# Substitutions in a minibinder against a KfrA N-terminal DNA-binding domain-containing protein

The starting design was a helical, 93-residue minibinder modelled against a KfrA N-terminal DNA-binding domain-containing protein from Acidobacteriota. All structures and binding effects here are model predictions, so experiments might show something different.

Target sequence: MKHLSIGDATYRVIADHRNGQWLARAERVDTGDRFGIECAGGSEAASVDALSRWLEWQHEHTVALEALQQAEHAYHRTIAGSAFANSSEEPSAIELQKESLEQVEAARVRLDEIRARKPA

Starting binder: SVSRAIRRRLRRALRNFKARGASGEALSIYQILGEEGFIQSEAEALADIMEDLAYEKYGQDPNKMSDQELMELGLEHLEEVLDRFEEWAEENQ

Predicted structure:
Amino acid sequence: MKHLSIGDATYRVIADHRNGQWLARAERVDTGDRFGIECAGGSEAASVDALSRWLEWQHEHTVALEALQQAEHAYHRTIAGSAFANSSEEPSAIELQKESLEQVEAARVRLDEIRARKPA
Amino acid sequence: SVSRAIRRRLRRALRNFKARGASGEALSIYQILGEEGFIQSEAEALADIMEDLAYEKYGQDPNKMSDQELMELGLEHLEEVLDRFEEWAEENQ
């Protein structure tokens, strides 16, 4: 029985042979719940290696999605804050909106980069 | 048939994704499909189908879409997604 550490979580790896191929999957150690997808390989070791690469990528992908969501939330807060600003419509409020939008765009670029590295 | 079980699993996955996304959870489509037991080739085929529909129906670049937007498109066109996936599954047995 093999374990994988991805981020700060540990997963149990289960591999078996089905329909002429090896399939590996992960379960959360604390709940037994399935995590991620099953990955195929020509041997047990190949399927586990494919799973390990997939789960590392999936972790990076999830982190990037969370970062994008956080950036979008921050941008929406600058929009809401602008609506409550006094009539001066402070230049700092406009600058904060522009900076927040740039952070959203940076997070999208980062997500695109990670998606381009999805394992085959 | 095989398609009945697959349709139920995919429908459940998409509805669960929508519900968890609506609660503010940032989700990978592959995480949700994996929870329903889809293997990597199946999950990639499903994602490819939904991306194809984004191009075909809306002229949208799927790389510019969030996972949430892509899954909502999948729900909107669920029967076509299921039909295409069934064809894929028959070709890749």
């Amino acid at each position: 029985m093999k374990h994988l550490s991805i981020g700060d979580a540990t997963y149990r790896v289960i591999a078996d042979h089905r329909n002429g191929q090896w399939l590996a999957r992960a379960e959360r150690v604390d709940t037994g719940d399935r995590f991620g997808i099953e990955c195929a390989g020509g041997s047990e070791a190949a399927s586990v290696d494919a799973l390990s690469r997939w789960l590392e990528w999936q972790h990076e992908h999830t982190v990037a999605l969370e970062a994008l969501q956080q950036a979008e939330h921050a941008y929406h807060r600058t929009i809401a804050g602008s609506a409550f600003a006094n009539s001066s419509e402070e230049p700092s409020a406009i600058e904060l909106q522009k900076e927040s939008l740039e952070q959203v765009e940076a997070a999208r670029v980062r997500l695109d980069e990670i998606r381009a590295r999805k394992p085959a | 048939s095989v398609s009945r079980a697959i349709r139920r699993r995919l429908r459940r996955a998409l509805r669960n994704f929508k519900a968890r996304g609506a609660s503010g959870e940032a989700l990978s489509i592959y995480q949700i499909l994996g929870e329903e037991g889809f293997i990597q080739s199946e999950a990639e085929a499903l994602a490819d189908i939904m991306e194809d529909l984004a191009y075909e129906k809306y002229g949208q670049d799927p790389n510019k879409m969030s996972d949430q937007e892509l899954m909502e498109l999948g729900l909107e066109h669920l029967e076509e997604v299921l039909d295409r996936f069934e064809e894929w599954a028959e070709e890749n047995q």

A binder loop lay along a target helix, with Gly24 hydrogen-bonding through its backbone to target Gln69 and Ala26 resting on target Glu66. From the binder's second helix, Tyr30 packed against target Trp54, Trp57 and Lys118, while Gln31 touched target Phe35 and hydrogen-bonded to target Gln58.

Binder Ile39 and Gln40 met the target's loop around Glu38, with Gln40 pairing backbone to backbone with that residue. Binder Glu44 and Asp67 formed salt bridges to target Lys118 and Arg115, respectively.

## Trial 1: N63S

Binder Asn63, in a loop, only grazed target Asp112 and Arg115. Per the model, binding after N63S moved neither up nor down appreciably. Ser63 made no steady contact, suggesting that the amide had contributed little. The starting design remained the running best.

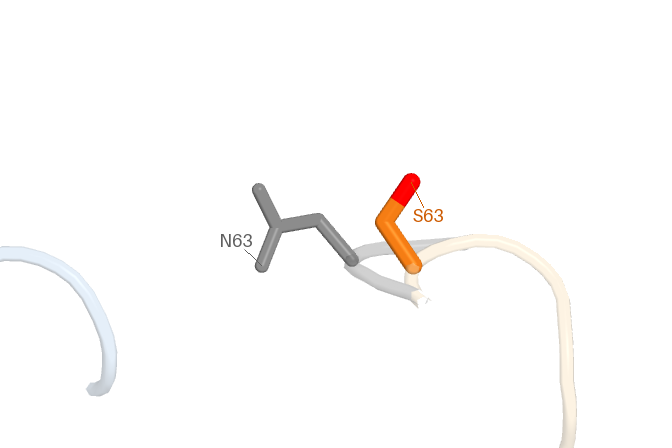
N63S, with no target residue near enough to draw; close-ups show the old side chain in gray, the new in orange and target residues in blue. Throughout, dashed lines are the polar contacts of just the one model drawn; the text goes by what most predictions agree on, which may be fewer bonds.

## Trial 2: L27I/L53I/E72D

Binder Leu27, in a loop, brushed target Leu65, while Leu53 and Glu72, in the third and fourth helices, had no steady target contact. In this variant, the predicted interaction was strengthened, and it became the running best. Ile27 still only brushed target Leu65 and the other two stayed off the target, so the contacts did not explain the gain.

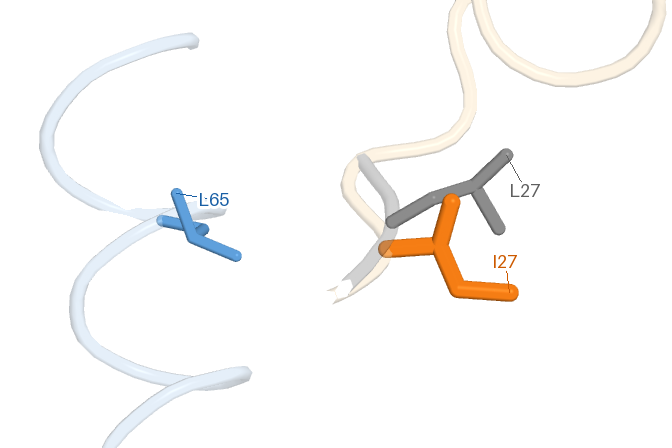
L27I beside target Leu65.

## Trial 3: Q31S/I39T/K64Q

Binder Gln31 lay against target Gln58, loop residue Ile39 packed on target Leu23 and Glu38, and loop residue Lys64 had no steady partner. The predicted consequence was weakened binding, and the substitutions were dropped.

Ser31 hydrogen-bonded to target Gln58, binder Phe38 gained a backbone bond to target Glu38, and Gln64 stayed free. Thr39 kept target Glu38 but lost Leu23. That lost hydrophobic contact may have mattered, though no substitution was isolated.

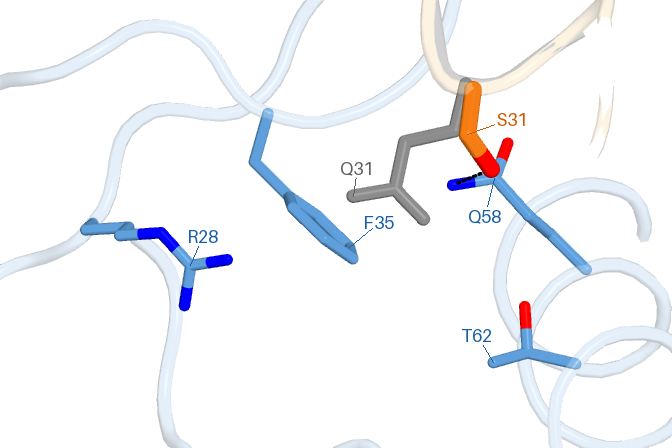
Q31S with target Arg28, Phe35, Gln58 and Thr62.

## Trial 4: E25D/E35R

Binder Glu25, in a loop, lightly touched target Gln69, and Glu35, in the second helix, skimmed target Arg34 and Gly36. The variant was predicted to perform far worse than the running best and was discarded. It had no reliable pose. Placing an arginine near target Arg34 could have caused repulsion, but the shorter Asp25 could also have been responsible.

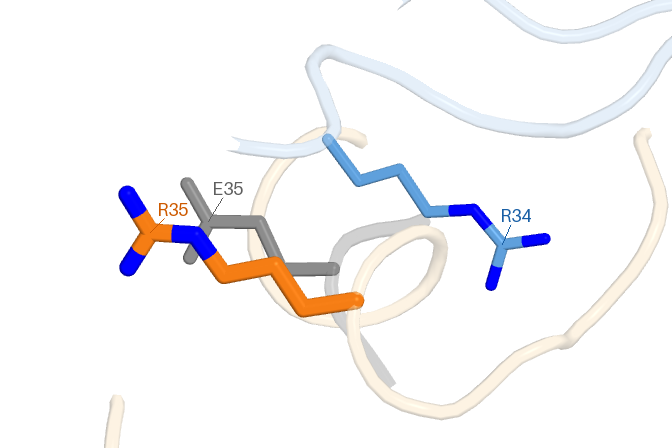
E35R near target Arg34.

## Trial 5: A26M/S28W

In the binder loop facing the target helix, Ala26 packed on target Leu65 and Glu66, and Ser28 barely reached target Gln58, His61, Thr62 and Leu65. A26M/S28W was likely a setback and was not kept.

Met26 lay on target Glu66 and Gln69, Trp28 covered target Trp57, Gln58 and His61, and binder Ala43 picked up target Ile37. Despite the added packing, the bulk may have kept the loop from seating closely.

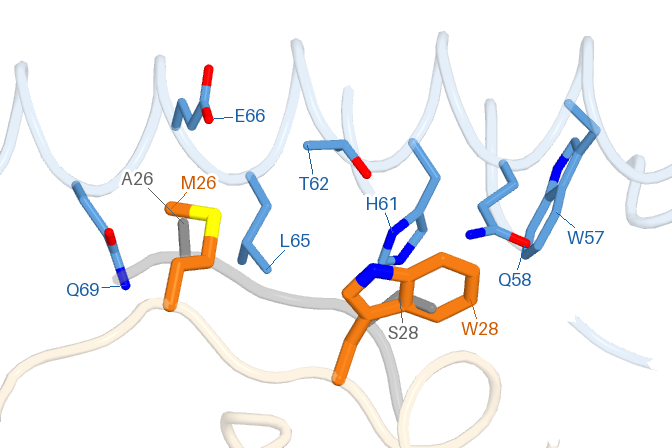
A26M and S28W along the target helix from Trp57 to Gln69.

## Trial 6: G24E/F38V

Binder Gly24 made its backbone bond to target Gln69, and loop residue Phe38 grazed target Ile37 and Glu38. Modelled binding fell far below the running best, which stayed in place. No dependable pose emerged. Glycine allows backbone angles that glutamate disfavors, and valine fills less space than phenylalanine, so either change might have distorted its loop.

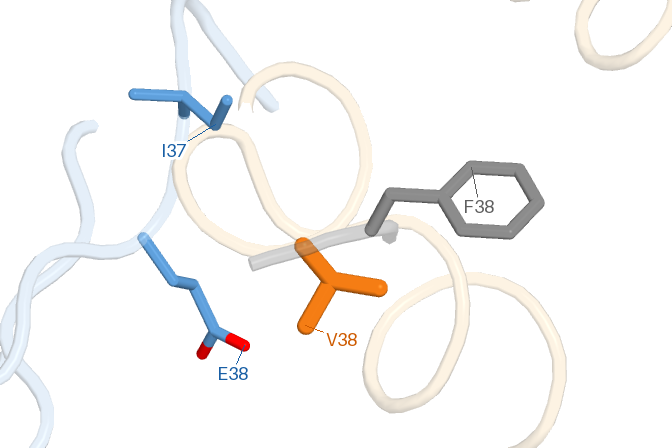
F38V, laid onto the earlier design's pose, beside target Ile37 and Glu38.

## Trial 7: K64R

Binder Lys64 had no steady contact with the target. In the K64R variant, the computed interaction was greatly strengthened, making it the running best.

Arg64 made a backbone hydrogen bond with target Arg108. Elsewhere, binder Gln31 gained bonds to the backbone of target Arg34 and Gly36, and binder Gly34 gained a backbone bond to target Arg34, while binder Gln40 left target Ile37. Since the charge was unchanged and new bonds appeared far from the substitution, arginine probably helped by shifting how the whole binder sat.

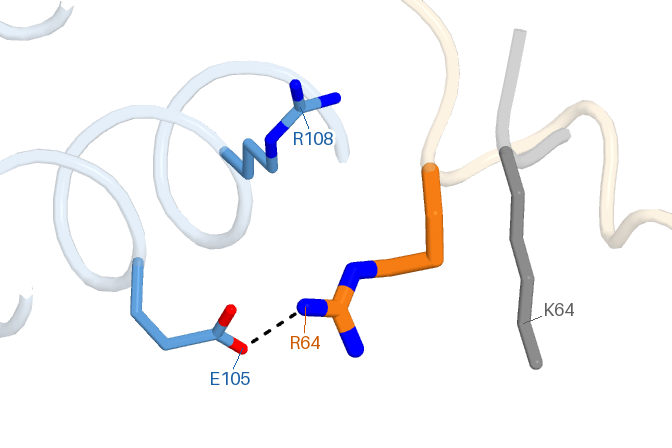
K64R with target Glu105 and Arg108.

## Trial 8: E35A/F38M

Binder Glu35 just touched target Arg34, and Phe38 just touched target Ile37. The predicted result was much weaker binding, so neither substitution was retained.

Ala35 still grazed target Arg34, and Met38 made a backbone bond with target Glu38. However, binder Gly24 lost target Gln69, and binder Gln31 lost its bonds to the target backbone. One or both original residues may have positioned these neighbors despite making little contact themselves.

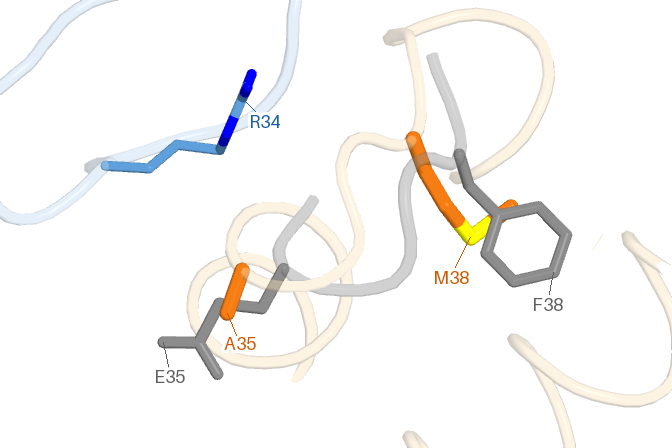
E35A and F38M, with target Arg34.

## Trial 9: I39K

Binder Ile39 packed on target Glu38. In the model, I39K performed worse than the running best and was set aside.

Lys39 lay on target Leu23 and formed no salt bridge with Glu38. Binder Ser28 gained a bond to target His61, but Gln31 lost its hydrogen bonds and Arg64 sat close to the like charge of target Arg108. The branched hydrophobic side chain seemed to hold the binder in better register.

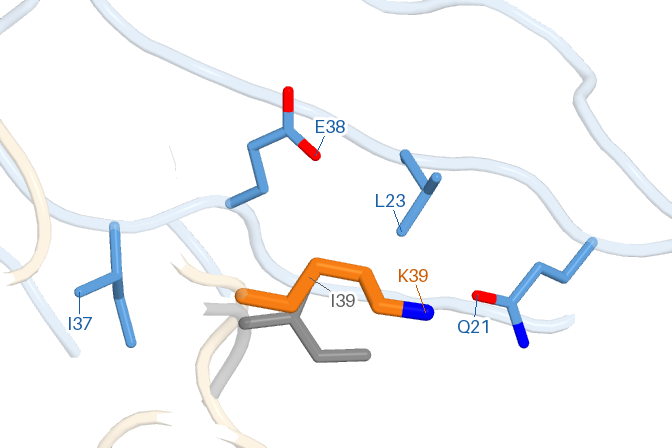
I39K among target Gln21, Leu23, Ile37 and Glu38.

## Trial 10: Y30F/L70I

Binder Tyr30 packed on target Ile37, Trp54, Trp57 and Lys118, while Leu70, in the fourth helix, brushed target Arg115. The pair was likely a major setback and was not carried forward.

Phe30 retained only target Trp54 and Lys118, Ile70 lost contact, and binder Gln31 and Gly34 lost their bonds to target Arg34. The tyrosine hydroxyl may have helped seat the ring, although L70I could have shared the blame.

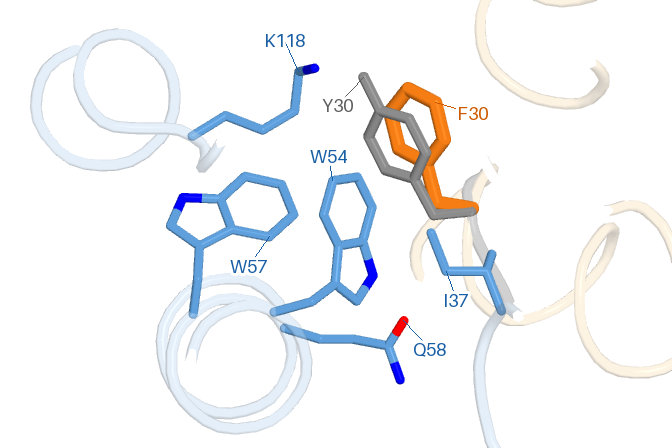
Y30F with target Ile37, Trp54, Trp57, Gln58 and Lys118.

## Trial 11: A26D/Q31L

Binder Ala26 rested on target Leu65, Glu66 and Gln69, and Gln31 bonded to target Gln58 and the backbone of Arg34 and Gly36. Per the model, binding dropped steeply, leaving the running best unchanged. The variant could not be placed with confidence. Aspartate near target Glu66 would invite repulsion, and leucine's side chain cannot hydrogen-bond, so both were plausible causes.

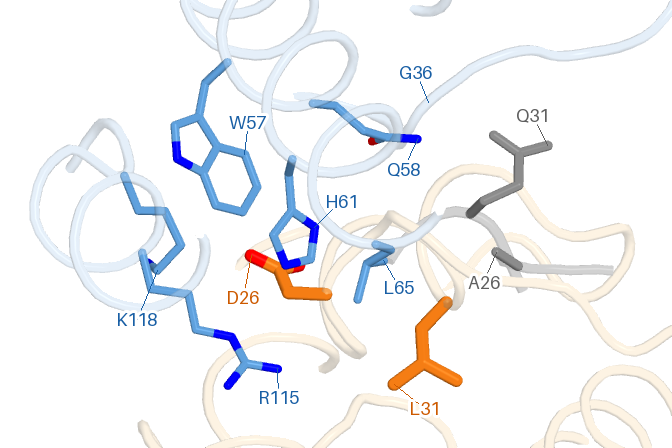
A26D and Q31L, laid onto the earlier design's pose, with target residues including Gly36, Gln58 and Leu65.

## Trial 12: R64E/E69N

Binder Arg64 had its backbone bond with target Arg108. Binder Glu69, in the fourth helix, formed a salt bridge with the same arginine but also sat near the like-charged target Glu72. The predicted interaction was weakened, and the variant was rejected.

Neither new residue held a steady contact, and binder Gln31 and Gly34 lost target Arg34. Releasing target Arg108 apparently undid part of the seating that came with K64R.

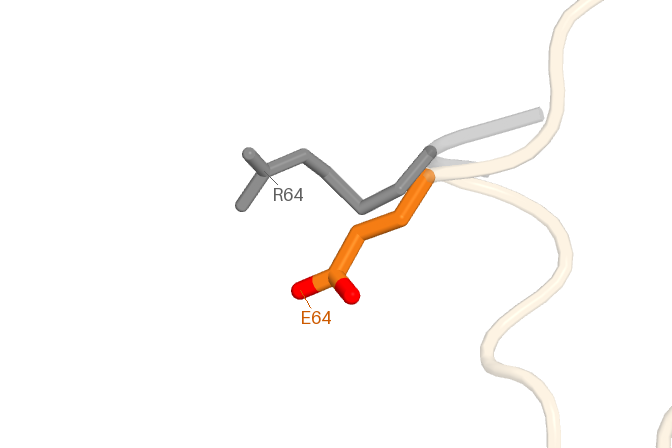
R64E, with the old binder laid onto the new pose and no target residue near enough to draw.

## Trial 13: A47M/N63S

Binder Ala47, in the third helix, had no steady target contact, and Asn63 grazed target Asp112 and Arg115. The computed consequence was strengthened binding, and this became the running best.

Met47 stayed off the target and Ser63 only grazed target Asp112, but binder Ser28 gained a bond to target His61 and Gln40 packed on target Cys39. The effect was presumably indirect. N63S alone had been neutral, but on a different background, so the credit could not go to A47M with certainty.

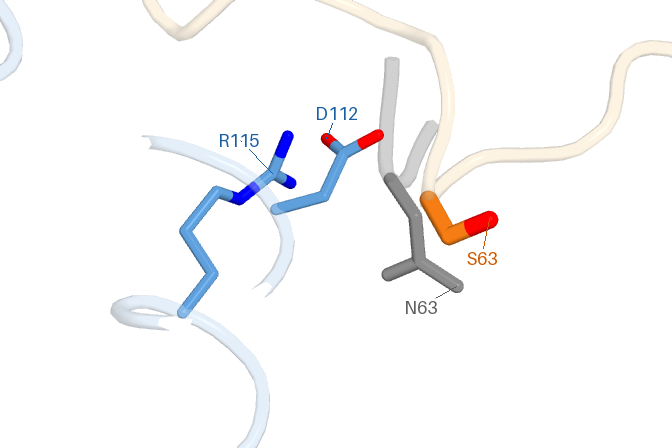
N63S near target Asp112 and Arg115.

## Trial 14: Q31D/I53L

Binder Gln31 packed on target Phe35 and bonded to target Arg34, Gly36 and Gln58, while Ile53 had no steady target contact. The variant was predicted to perform far worse than the running best and was dropped.

Asp31 kept only target Gln58, and Leu53 stayed off the target. Binder Gln40 gained target Ile37 and Ala120, but Ser28 lost target His61. The contacts pointed toward position 31 as the cause.

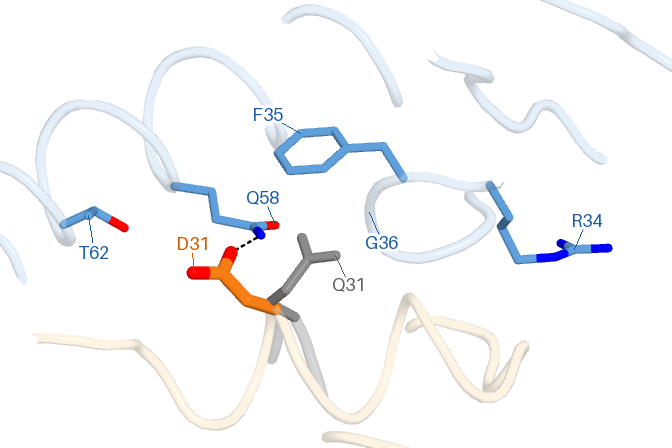
Q31D with target Arg34, Phe35, Gly36, Gln58 and Thr62.

## Trial 15: Q31D

Binder Gln31, bridging the target's Arg34–Gly36 loop and Gln58, was now replaced alone. Q31D was likely a severe setback and was not kept.

Again only the bond to target Gln58 survived at this position, and binder Ser28 lost target His61. This substitution therefore sufficed for a large predicted loss, probably because aspartate is shorter and lacks an amide to donate hydrogen bonds to backbone carbonyls.

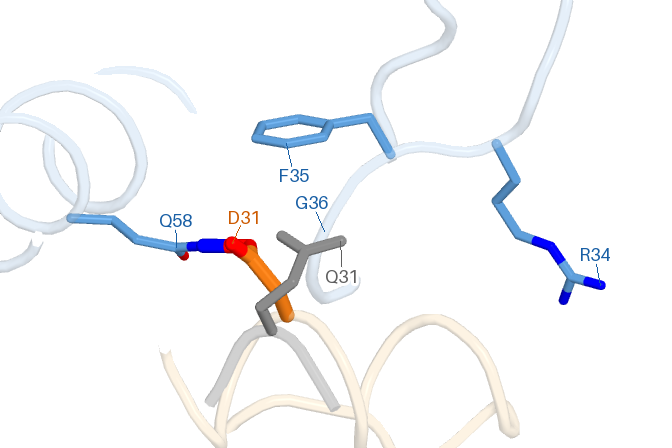
Q31D with target Arg34, Phe35, Gly36 and Gln58.

## Trial 16: S28N/Q31T

Binder Ser28 hydrogen-bonded to target His61, and Gln31 spanned the target's loop and helix. Modelled binding moved sharply downward, so the running best stood.

Asn28 switched to target Thr62 and Leu65, and binder Ala26 gained target Gln69. Thr31, like serine and aspartate before it, bonded only to target Gln58. This suggested that reach mattered as well as polarity, though S28N may have contributed.

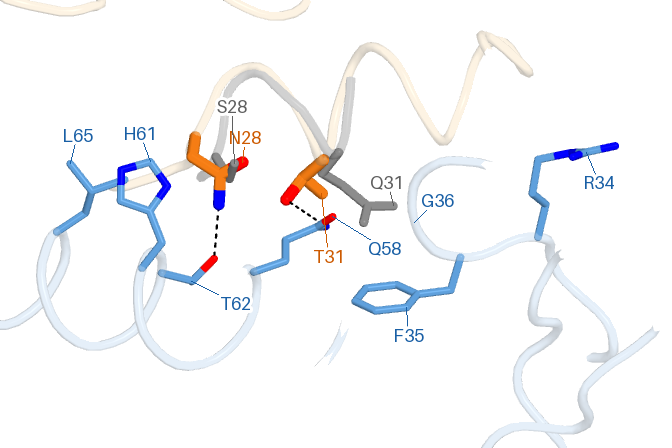
S28N and Q31T with the target's Arg34–Gly36 loop, Gln58, His61, Thr62 and Leu65.

## Trial 17: Y30L/E44D

Binder Tyr30 packed on target Trp54, Trp57 and Lys118, and Glu44, in the third helix, formed a salt bridge with that lysine. In this variant, the predicted interaction was greatly weakened, and it was discarded. No trustworthy pose remained. Removing the ring and shortening the acid may together have loosened the hold around target Lys118.

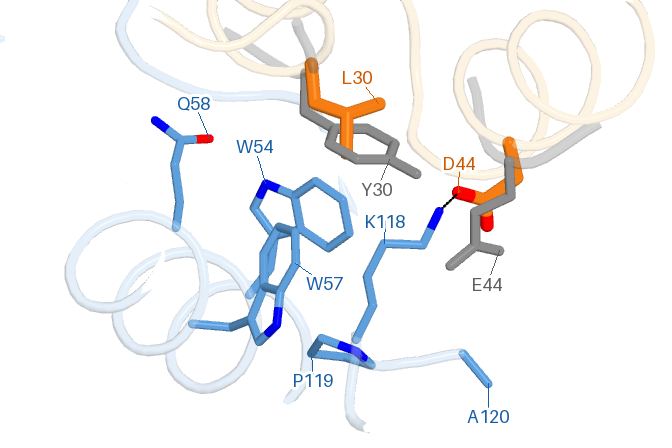
Y30L and E44D with target Trp54, Trp57, Gln58 and Lys118–Ala120.

## The overall best design

The best design came from trial 13 and carried L27I/A47M/L53I/N63S/K64R/E72D. It had a confidently modelled interface and was predicted to bind far better than the start.

Final binder: SVSRAIRRRLRRALRNFKARGASGEAISIYQILGEEGFIQSEAEALMDIMEDIAYEKYGQDPSRMSDQELMDLGLEHLEEVLDRFEEWAEENQ

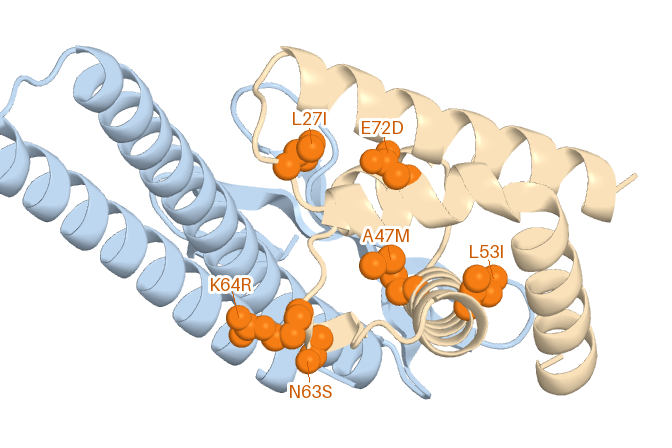
The final complex, with the target pale blue, the binder pale orange and side chains that differ from the start as orange spheres.

## What this target wants from a binder

The predictions favored a long, neutral amide at binder position 31, linking the target's Arg34–Gly36 backbone to Gln58. They also favored tyrosine at 30 against target Trp54, Trp57 and Lys118, with Glu44 pairing with that lysine. Near target Leu23 and Glu38, hydrophobic Ile39 suited the surface, beside Gln40 and its backbone pairing.

Along the target helix, the preferred binder residues were small: Gly24, Ala26 and Ser28. Arginine at 64 gave a large predicted gain, apparently by improving the overall seating. The retained substitutions all lay at the edge of the interface or away from it.

The clearest things to avoid were aspartate at binder position 31 and lysine at 39. With less certainty, because they came in combinations, the predictions also disfavored other replacements of Gln31, bulk at 26 and 28, and changes to Tyr30, Glu35 or Phe38.